User: The target is an Stc1 domain-containing protein from Dikarya, possibly just one domain of it: MADTAVAPVTSIELHEAMVCAEHREEICDMCNVDYRQENDEFFGFTPADRTALTIPALGGLKDGVWSCKKHTNTECTQCFNWKKQLNKLHKEAKKAGK

The starting binder is a nanobody, numbered sequentially along its chain: EVQLVESGGGVVQPGGSLRLSCVASRIPSRPYPRAWYRQTPGNQRDWLATISGRGTTYYADSVKGRFTVSRDNAKNTVYLQMNSLRPEDTALYYCRDFRYNYWGQGTLVTVSS

In silico complex, binder last:
Amino acid sequence: MADTAVAPVTSIELHEAMVCAEHREEICDMCNVDYRQENDEFFGFTPADRTALTIPALGGLKDGVWSCKKHTNTECTQCFNWKKQLNKLHKEAKKAGK
Amino acid sequence: EVQLVESGGGVVQPGGSLRLSCVASRIPSRPYPRAWYRQTPGNQRDWLATISGRGTTYYADSVKGRFTVSRDNAKNTVYLQMNSLRPEDTALYYCRDFRYNYWGQGTLVTVSS
């Protein structure tokens, strides 16, 4: 088998939103990453210079899917409603001329 | 109404292979995670594998290296390729979709010499 080293995980998926693995931020200065374009494209938005998604506190990983800490729920539509946040953030960016 | 249908189960000899399919009746605006489970009589369902909407895969230790989950978003279908099957893999296999939190009816896999 080819010699494959396990690279450090730099990002994780939180209900398909990409964030840095270490700090769980969509935009992370410490990790020098910005996932806004990747997330906009996945959720059906034209990429914009919007502010970052608000990431809820996480409970744990179950069956490959993260739960929210507040509700301990892997199917939580309140904490992981990315499209609702993105609609709001994109409207705000448009009003700001971005 | 969204329905999940598993298929591809059957009787196979030890060491054999099967490919299971999980198709949903409606294509959502974007793909969501889907997972495979299996159940034997008198036991809880065991998680086997999950594939995210972006295609990232996760496996239970018991099947890692033998089973591969994949998806075809155009067909709204998720597959489970099962290789090197063993008698202990005999079970009813279920598919779950995380958008609707639905379970399918299951497809039976029997591994018998």

Where do they meet?

Expert: The binder's CDR2 lies against target Glu13 and Glu16, with CDR1 reaching Phe42. Its framework meets target Asp63, and CDR3 reaches Val65 and Glu75. All structures and binding effects here are computed, with no binder made or tested.

User: The first step is S52F. The binder's Ser52, in CDR2, hydrogen-bonds to target Glu13. What happens?

Expert: Predicted affinity falls, and no reliable pose emerges. A bulky ring unable to hydrogen-bond probably suits this polar spot poorly. The starting design remains the baseline.

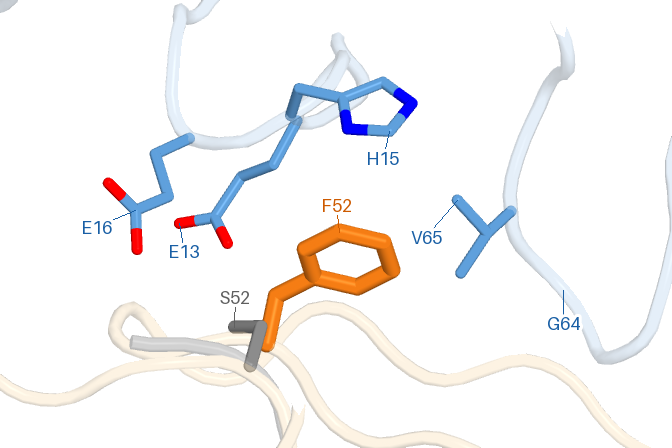
S52F near target Glu13 and Gly64, with the old side chain gray, the new one orange and target residues blue. The close-ups each come from a single predicted structure, whose polar contacts are dashed; only those that persist from model to model count as bonds in the text.

User: What about P31S+S52Q+F98I? Besides Ser52's bond, Pro31 in CDR1 rests on target Phe42, and Phe98 in CDR3 on target Val65.

Expert: This comes out ahead in the prediction and becomes the baseline. Ser31 only grazes target Glu16 and Phe42, Ile98 keeps Val65, and Gln52 lies against Glu13 while bonding to Gly64's backbone. The pose shifts: the backbone of binder residues 53 to 55 now bonds to Glu13, though some contacts with Glu16 and Phe43 disappear. The closer grip on Glu13 may explain the gain, but no single edit can be credited.

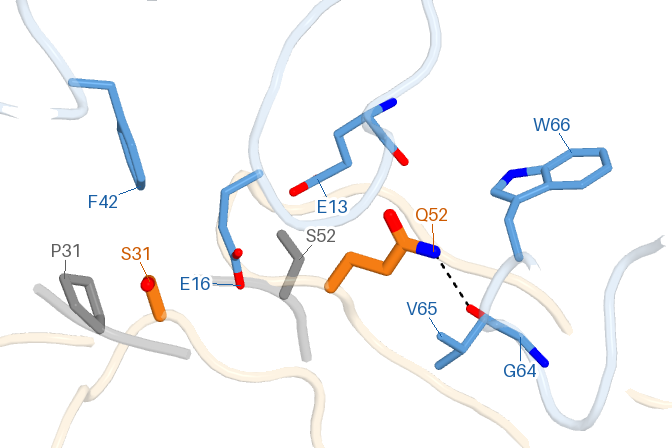
S52Q and P31S near target Glu13, Phe42 and Gly64.

User: And T50E? The binder's Thr50 hydrogen-bonds to target Asp63's backbone and touches Gly64.

Expert: The predicted effect is strongly negative, leaving the pose uncertain. Glutamate lacks threonine's hydroxyl and would bring negative charge close to Asp63.

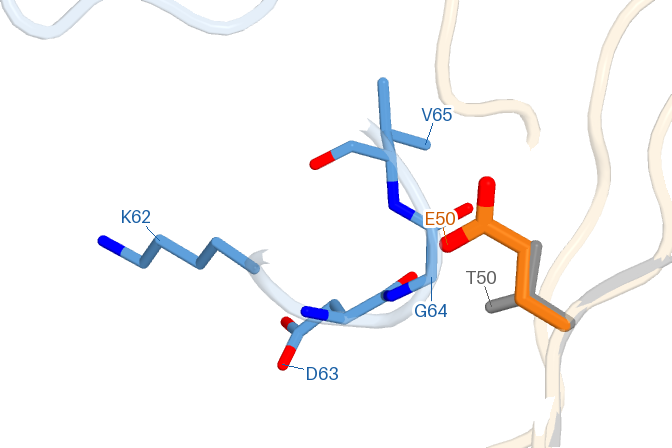
T50E overlaid on the baseline pose near target Asp63 and Gly64.

User: Next is S31N+R54L+Y58N. Ser31 makes little contact, and Tyr58 rests on target Leu61 and Gly64. Arg54 touches target Glu13, Met18 and Phe42, and bonds to Glu13, Asn39 and Glu16's backbone.

Expert: Predicted affinity drops sharply, with no dependable pose. Leucine cannot make arginine's side-chain hydrogen bonds, a plausible cause, though the other edits may contribute.

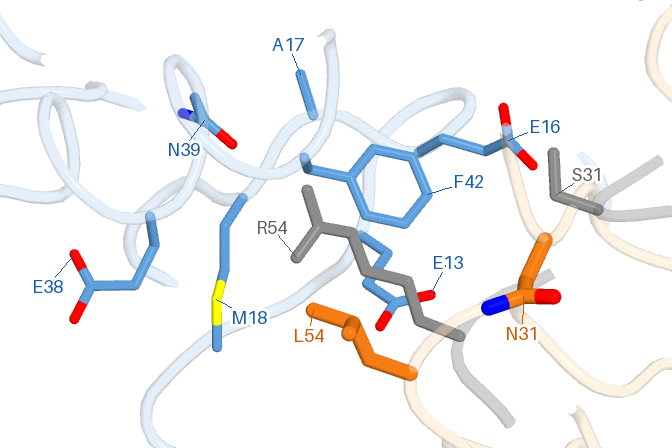
R54L and S31N near target Glu16, Asn39 and Phe42.

User: How does R54K+I98L+R99L fare? Arg54 has those same contacts, Ile98 sits on target Val65, and Arg99 brushes target His15, Glu16 and Glu75.

Expert: It comes out far behind in the prediction, without a settled pose. Lysine keeps the charge but may not reproduce arginine's spread of hydrogen bonds. The CDR3 edits could also be responsible.

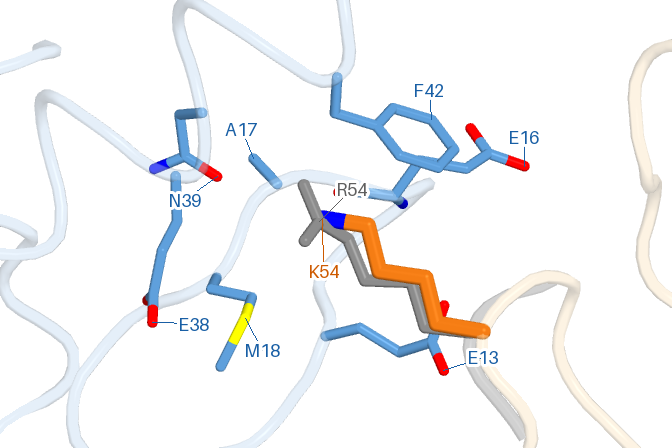
R54K overlaid on the baseline pose near target Glu16, Met18 and Asn39.

User: What about the reversal Q52S? Gln52 touches target Glu13 and bonds to Gly64's backbone.

Expert: This is predicted to destabilize the complex greatly, and no clear pose remains. Serine served in the starting design, but alongside Ser31 and Ile98, glutamine's reach across both target segments seems necessary.

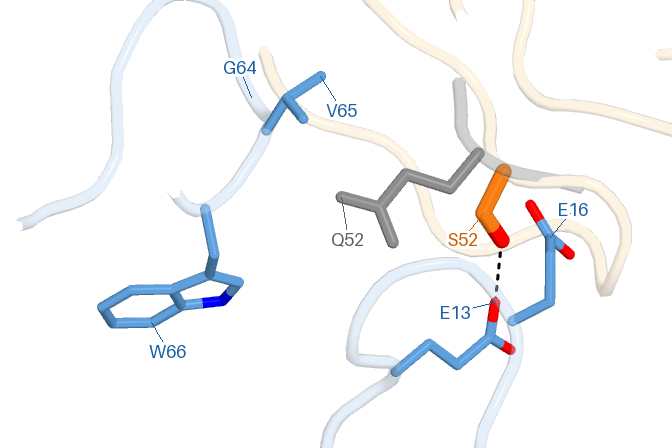
Q52S near target Glu13 and Gly64.

User: And Y58L, where the binder's tyrosine covers target Leu61 and Gly64?

Expert: Predicted affinity decreases. Leucine touches both residues, and binder Ser31 even gains a bond to target Glu16, so the contacts don't explain the loss. Perhaps a broad ring covers this patch better.

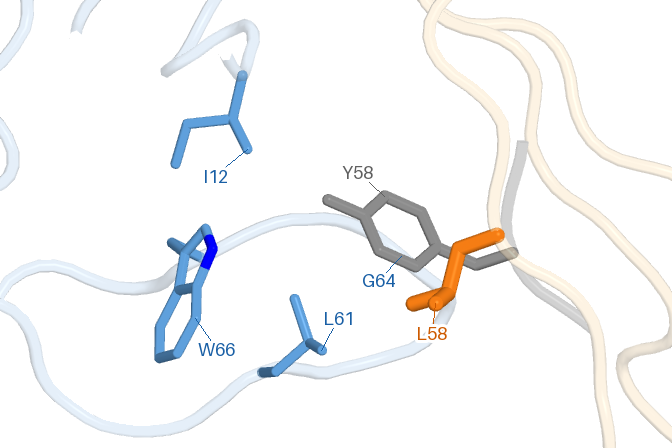
Y58L near target Leu61, Gly64 and Trp66.

User: Consider S31I+P33D+R54I. Ser31 skims the target, Pro33 in CDR1 touches target Val65, and Arg54 reaches from target Glu13 to Asn39.

Expert: The predicted effect is heavily negative, and the pose is unresolved. Removing arginine while adding an acid near an acidic surface could both hurt, but these edits aren't separated.

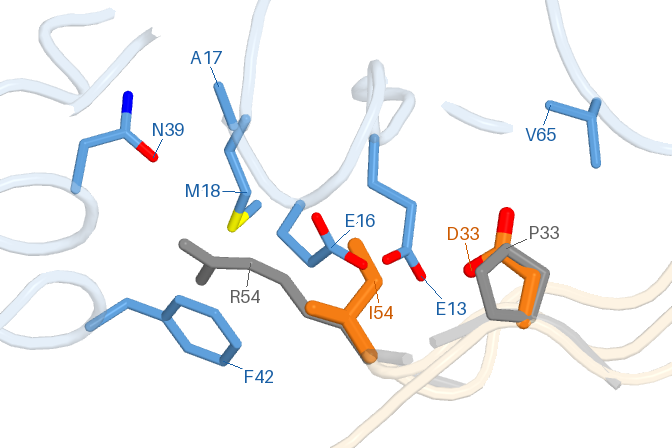
R54I and P33D overlaid on the baseline pose near target Glu16, Asn39 and Val65.

User: What of S31F+P33K+T50S? Ser31 lies lightly on target Glu16 and Phe42, Pro33 meets Val65, and Thr50 bonds to Asp63's backbone.

Expert: Predicted affinity falls steeply, with no trustworthy pose. Serine keeps the hydroxyl, so the cause might be threonine's missing methyl, proline's lost rigidity or added bulk in CDR1.

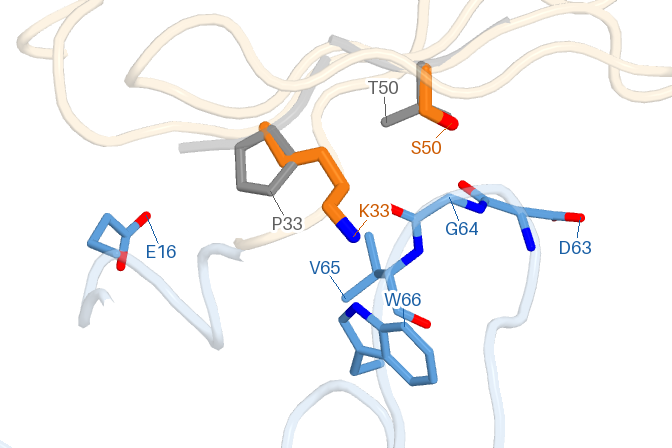
P33K and T50S overlaid on the baseline pose near target Asp63 and Val65.

User: And T50A alone, replacing the threonine against target Asp63 and Gly64?

Expert: It lands far behind in the prediction, with no firm pose. Alanine adds neither charge nor bulk, which suggests that threonine's own hydrogen bond and fit matter.

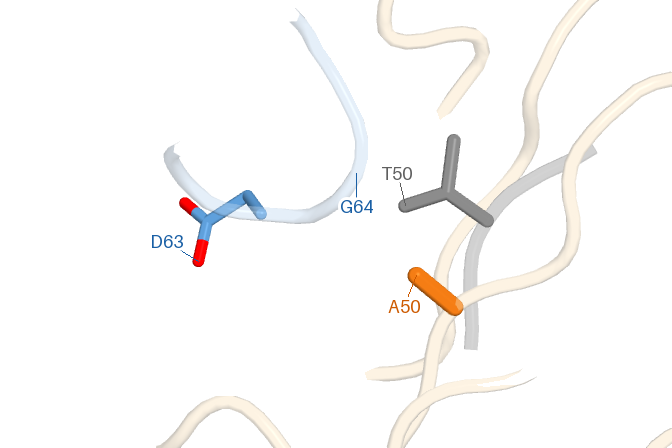
T50A near target Asp63 and Gly64.

User: Next is T56V. Thr56 in CDR2 touches target Glu13, bonding to it through both side chain and backbone.

Expert: The predicted effect is negative. Valine still touches Glu13, but both bonds vanish, as does the one from binder Gly55. New contacts from binder Ser31 and Tyr32 to target Glu16 don't compensate. Since valine has nearly threonine's shape, the hydroxyl is probably what counts.

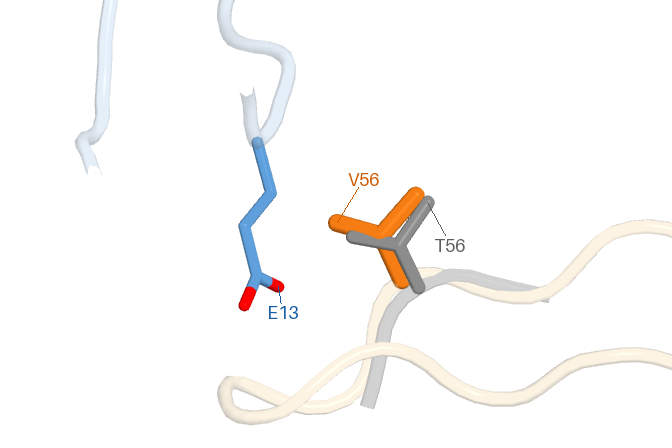
T56V beside target Glu13.

User: What does T50D do to the threonine's hold on target Asp63's backbone and Gly64?

Expert: It is predicted to destabilize the complex severely, leaving no credible pose. Aspartate may be repelled by Asp63, but alanine's result suggests that losing threonine is costly in itself.

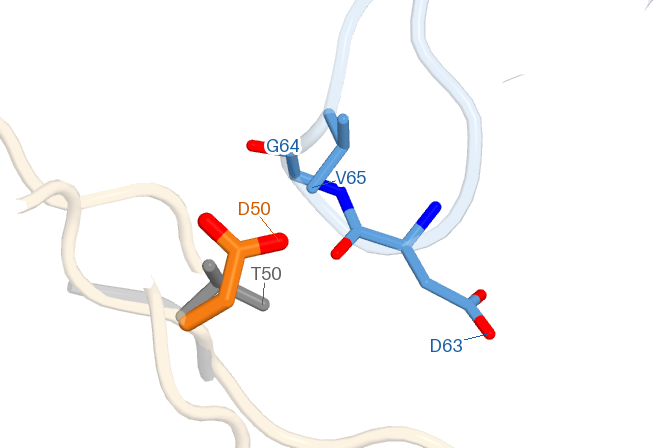
T50D overlaid on the baseline pose near target Asp63 and Gly64.

User: How about P33F+Y58N+R96K? Pro33 touches target Val65, Tyr58 covers Leu61 and Gly64, and Arg96 in CDR3 forms a salt bridge with Asp63.

Expert: Predicted affinity decreases greatly, and the pose is in doubt. Losing tyrosine's ring may contribute, as with Y58L, but any of the three could be responsible.

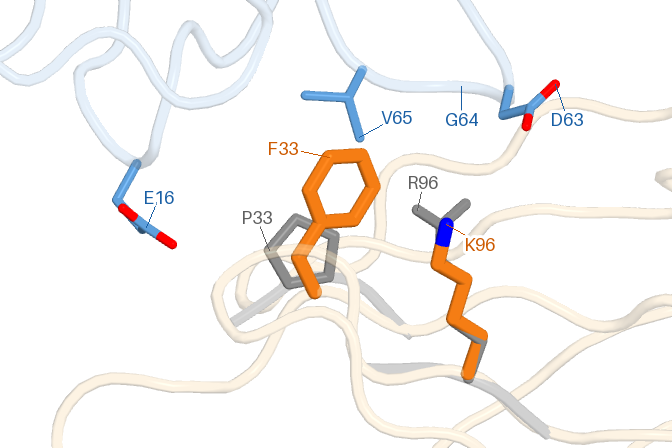
P33F and R96K overlaid on the baseline pose near target Asp63 and Val65.

User: And G53E+I98S+R99F? Gly53's backbone bonds to target Glu13, Ile98 rests on Val65, and Arg99 lightly meets His15, Glu16 and Glu75.

Expert: The combination comes out far behind in the prediction, lacking a reliable pose. Together the edits make the binder more negative against an acidic site and shrink a hydrophobic side chain, and either could hurt.

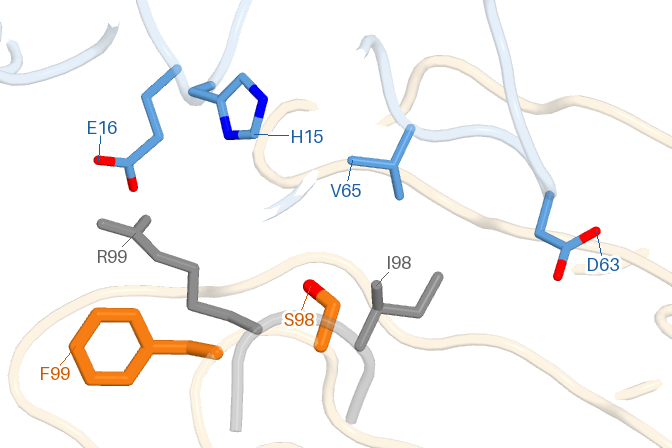
R99F and I98S near target His15, Glu16 and Val65.

User: What about G55R? Gly55 in CDR2 bonds to target Glu13 through its backbone.

Expert: Predicted affinity rises sharply, making this the baseline. Arg55 keeps that bond and adds a salt bridge to target Glu38. Binder Ser29, Ser31 and Tyr32 gain contacts with target Glu16, while the binder's Pro33, Gly53 and Arg96 let go of Val65, Glu13 and Asp63, respectively. The new charge pair probably drives the gain, perhaps helped by this rearrangement.

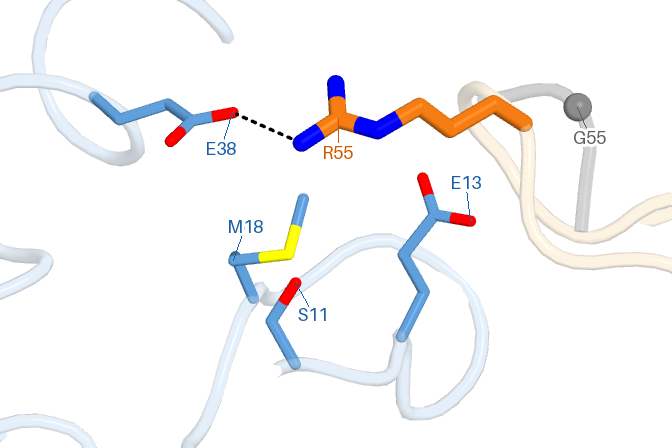
G55R near target Glu13 and Glu38.

User: Then Y58V? Tyr58 now bonds to target Trp66 as well as covering Leu61 and Gly64.

Expert: The predicted effect is negative. Valine touches only Gly64, and is apparently too short for Leu61 and unable to bond to Trp66.

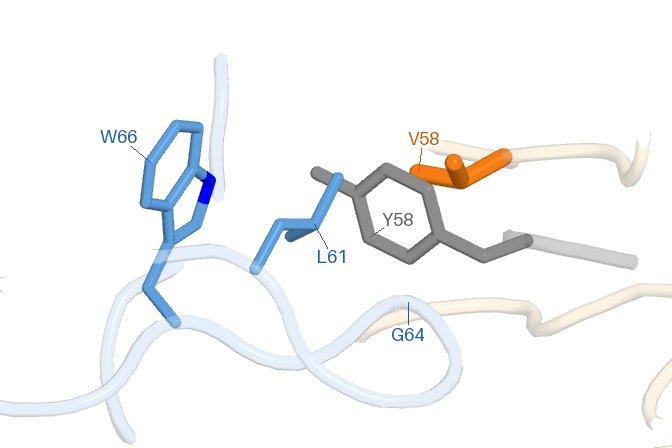
Y58V near target Leu61, Gly64 and Trp66.

User: And S31R+R55E+R96L? Ser31 bonds to target Glu16 and touches Phe42, while Arg55 and Arg96 pair with target Glu38 and Glu75.

Expert: Predicted affinity plunges, and no convincing pose appears. Both salt-bridging arginines are gone, and an acid would face Glu38. That is a likely cause, though crowding at position 31 may contribute.

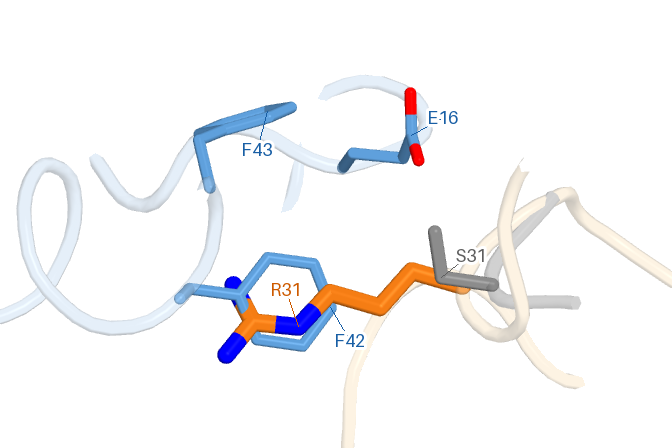
S31R overlaid on the baseline pose near target Glu16, Phe42 and Phe43.

User: What about Y32K? Tyr32 in CDR1 lies against target Glu16.

Expert: It comes out far behind in the prediction. Lys32 keeps the contact and forms a salt bridge with Glu16, and binder Arg96 regains target Asp63. However, binder Pro33, Gln52 and Gly53 all lose contacts with target His15. The ring may help hold these loops in place, which would matter more than the added charge pairs.

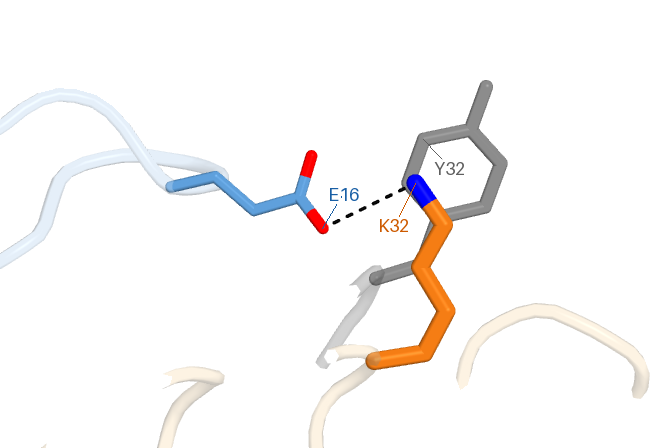
Y32K beside target Glu16.

User: Which design is best overall?

Expert: The one carrying P31S+S52Q+G55R+F98I, far ahead of the start in the prediction and with a confidently modelled interface: EVQLVESGGGVVQPGGSLRLSCVASRIPSRSYPRAWYRQTPGNQRDWLATIQGRRTTYYADSVKGRFTVSRDNAKNTVYLQMNSLRPEDTALYYCRDIRYNYWGQGTLVTVSS

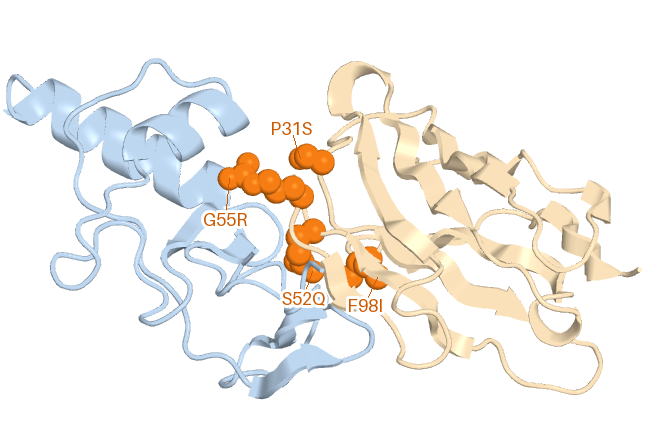
The final complex, with the target pale blue, the binder pale orange and side chains that differ from the start as orange spheres.

User: What does this target want from a binder?

Expert: The predictions favor a CDR2 rich in hydrogen-bond donors. Binder Thr50 holds target Asp63's backbone, Gln52 spans His15 and Gly64, Thr56 offers Glu13 a hydroxyl, and Arg55 pairs with Glu38. Arg54 also reaches Glu38 and Asn39, although it is only ever replaced alongside other edits. Tyrosine is favored at binder position 58, over target Leu61 and beside Trp66, and at 32, against Glu16. Binder Ile98 on Val65 and Arg96 near Glu75 complete the site, with less direct evidence.

The predictions argue against acids or alanine at 50, phenylalanine or a return to serine at 52, valine at 56 and smaller aliphatic side chains at 58. They favor added positive charge only where it reaches an acid without costing neighboring contacts their hold on His15.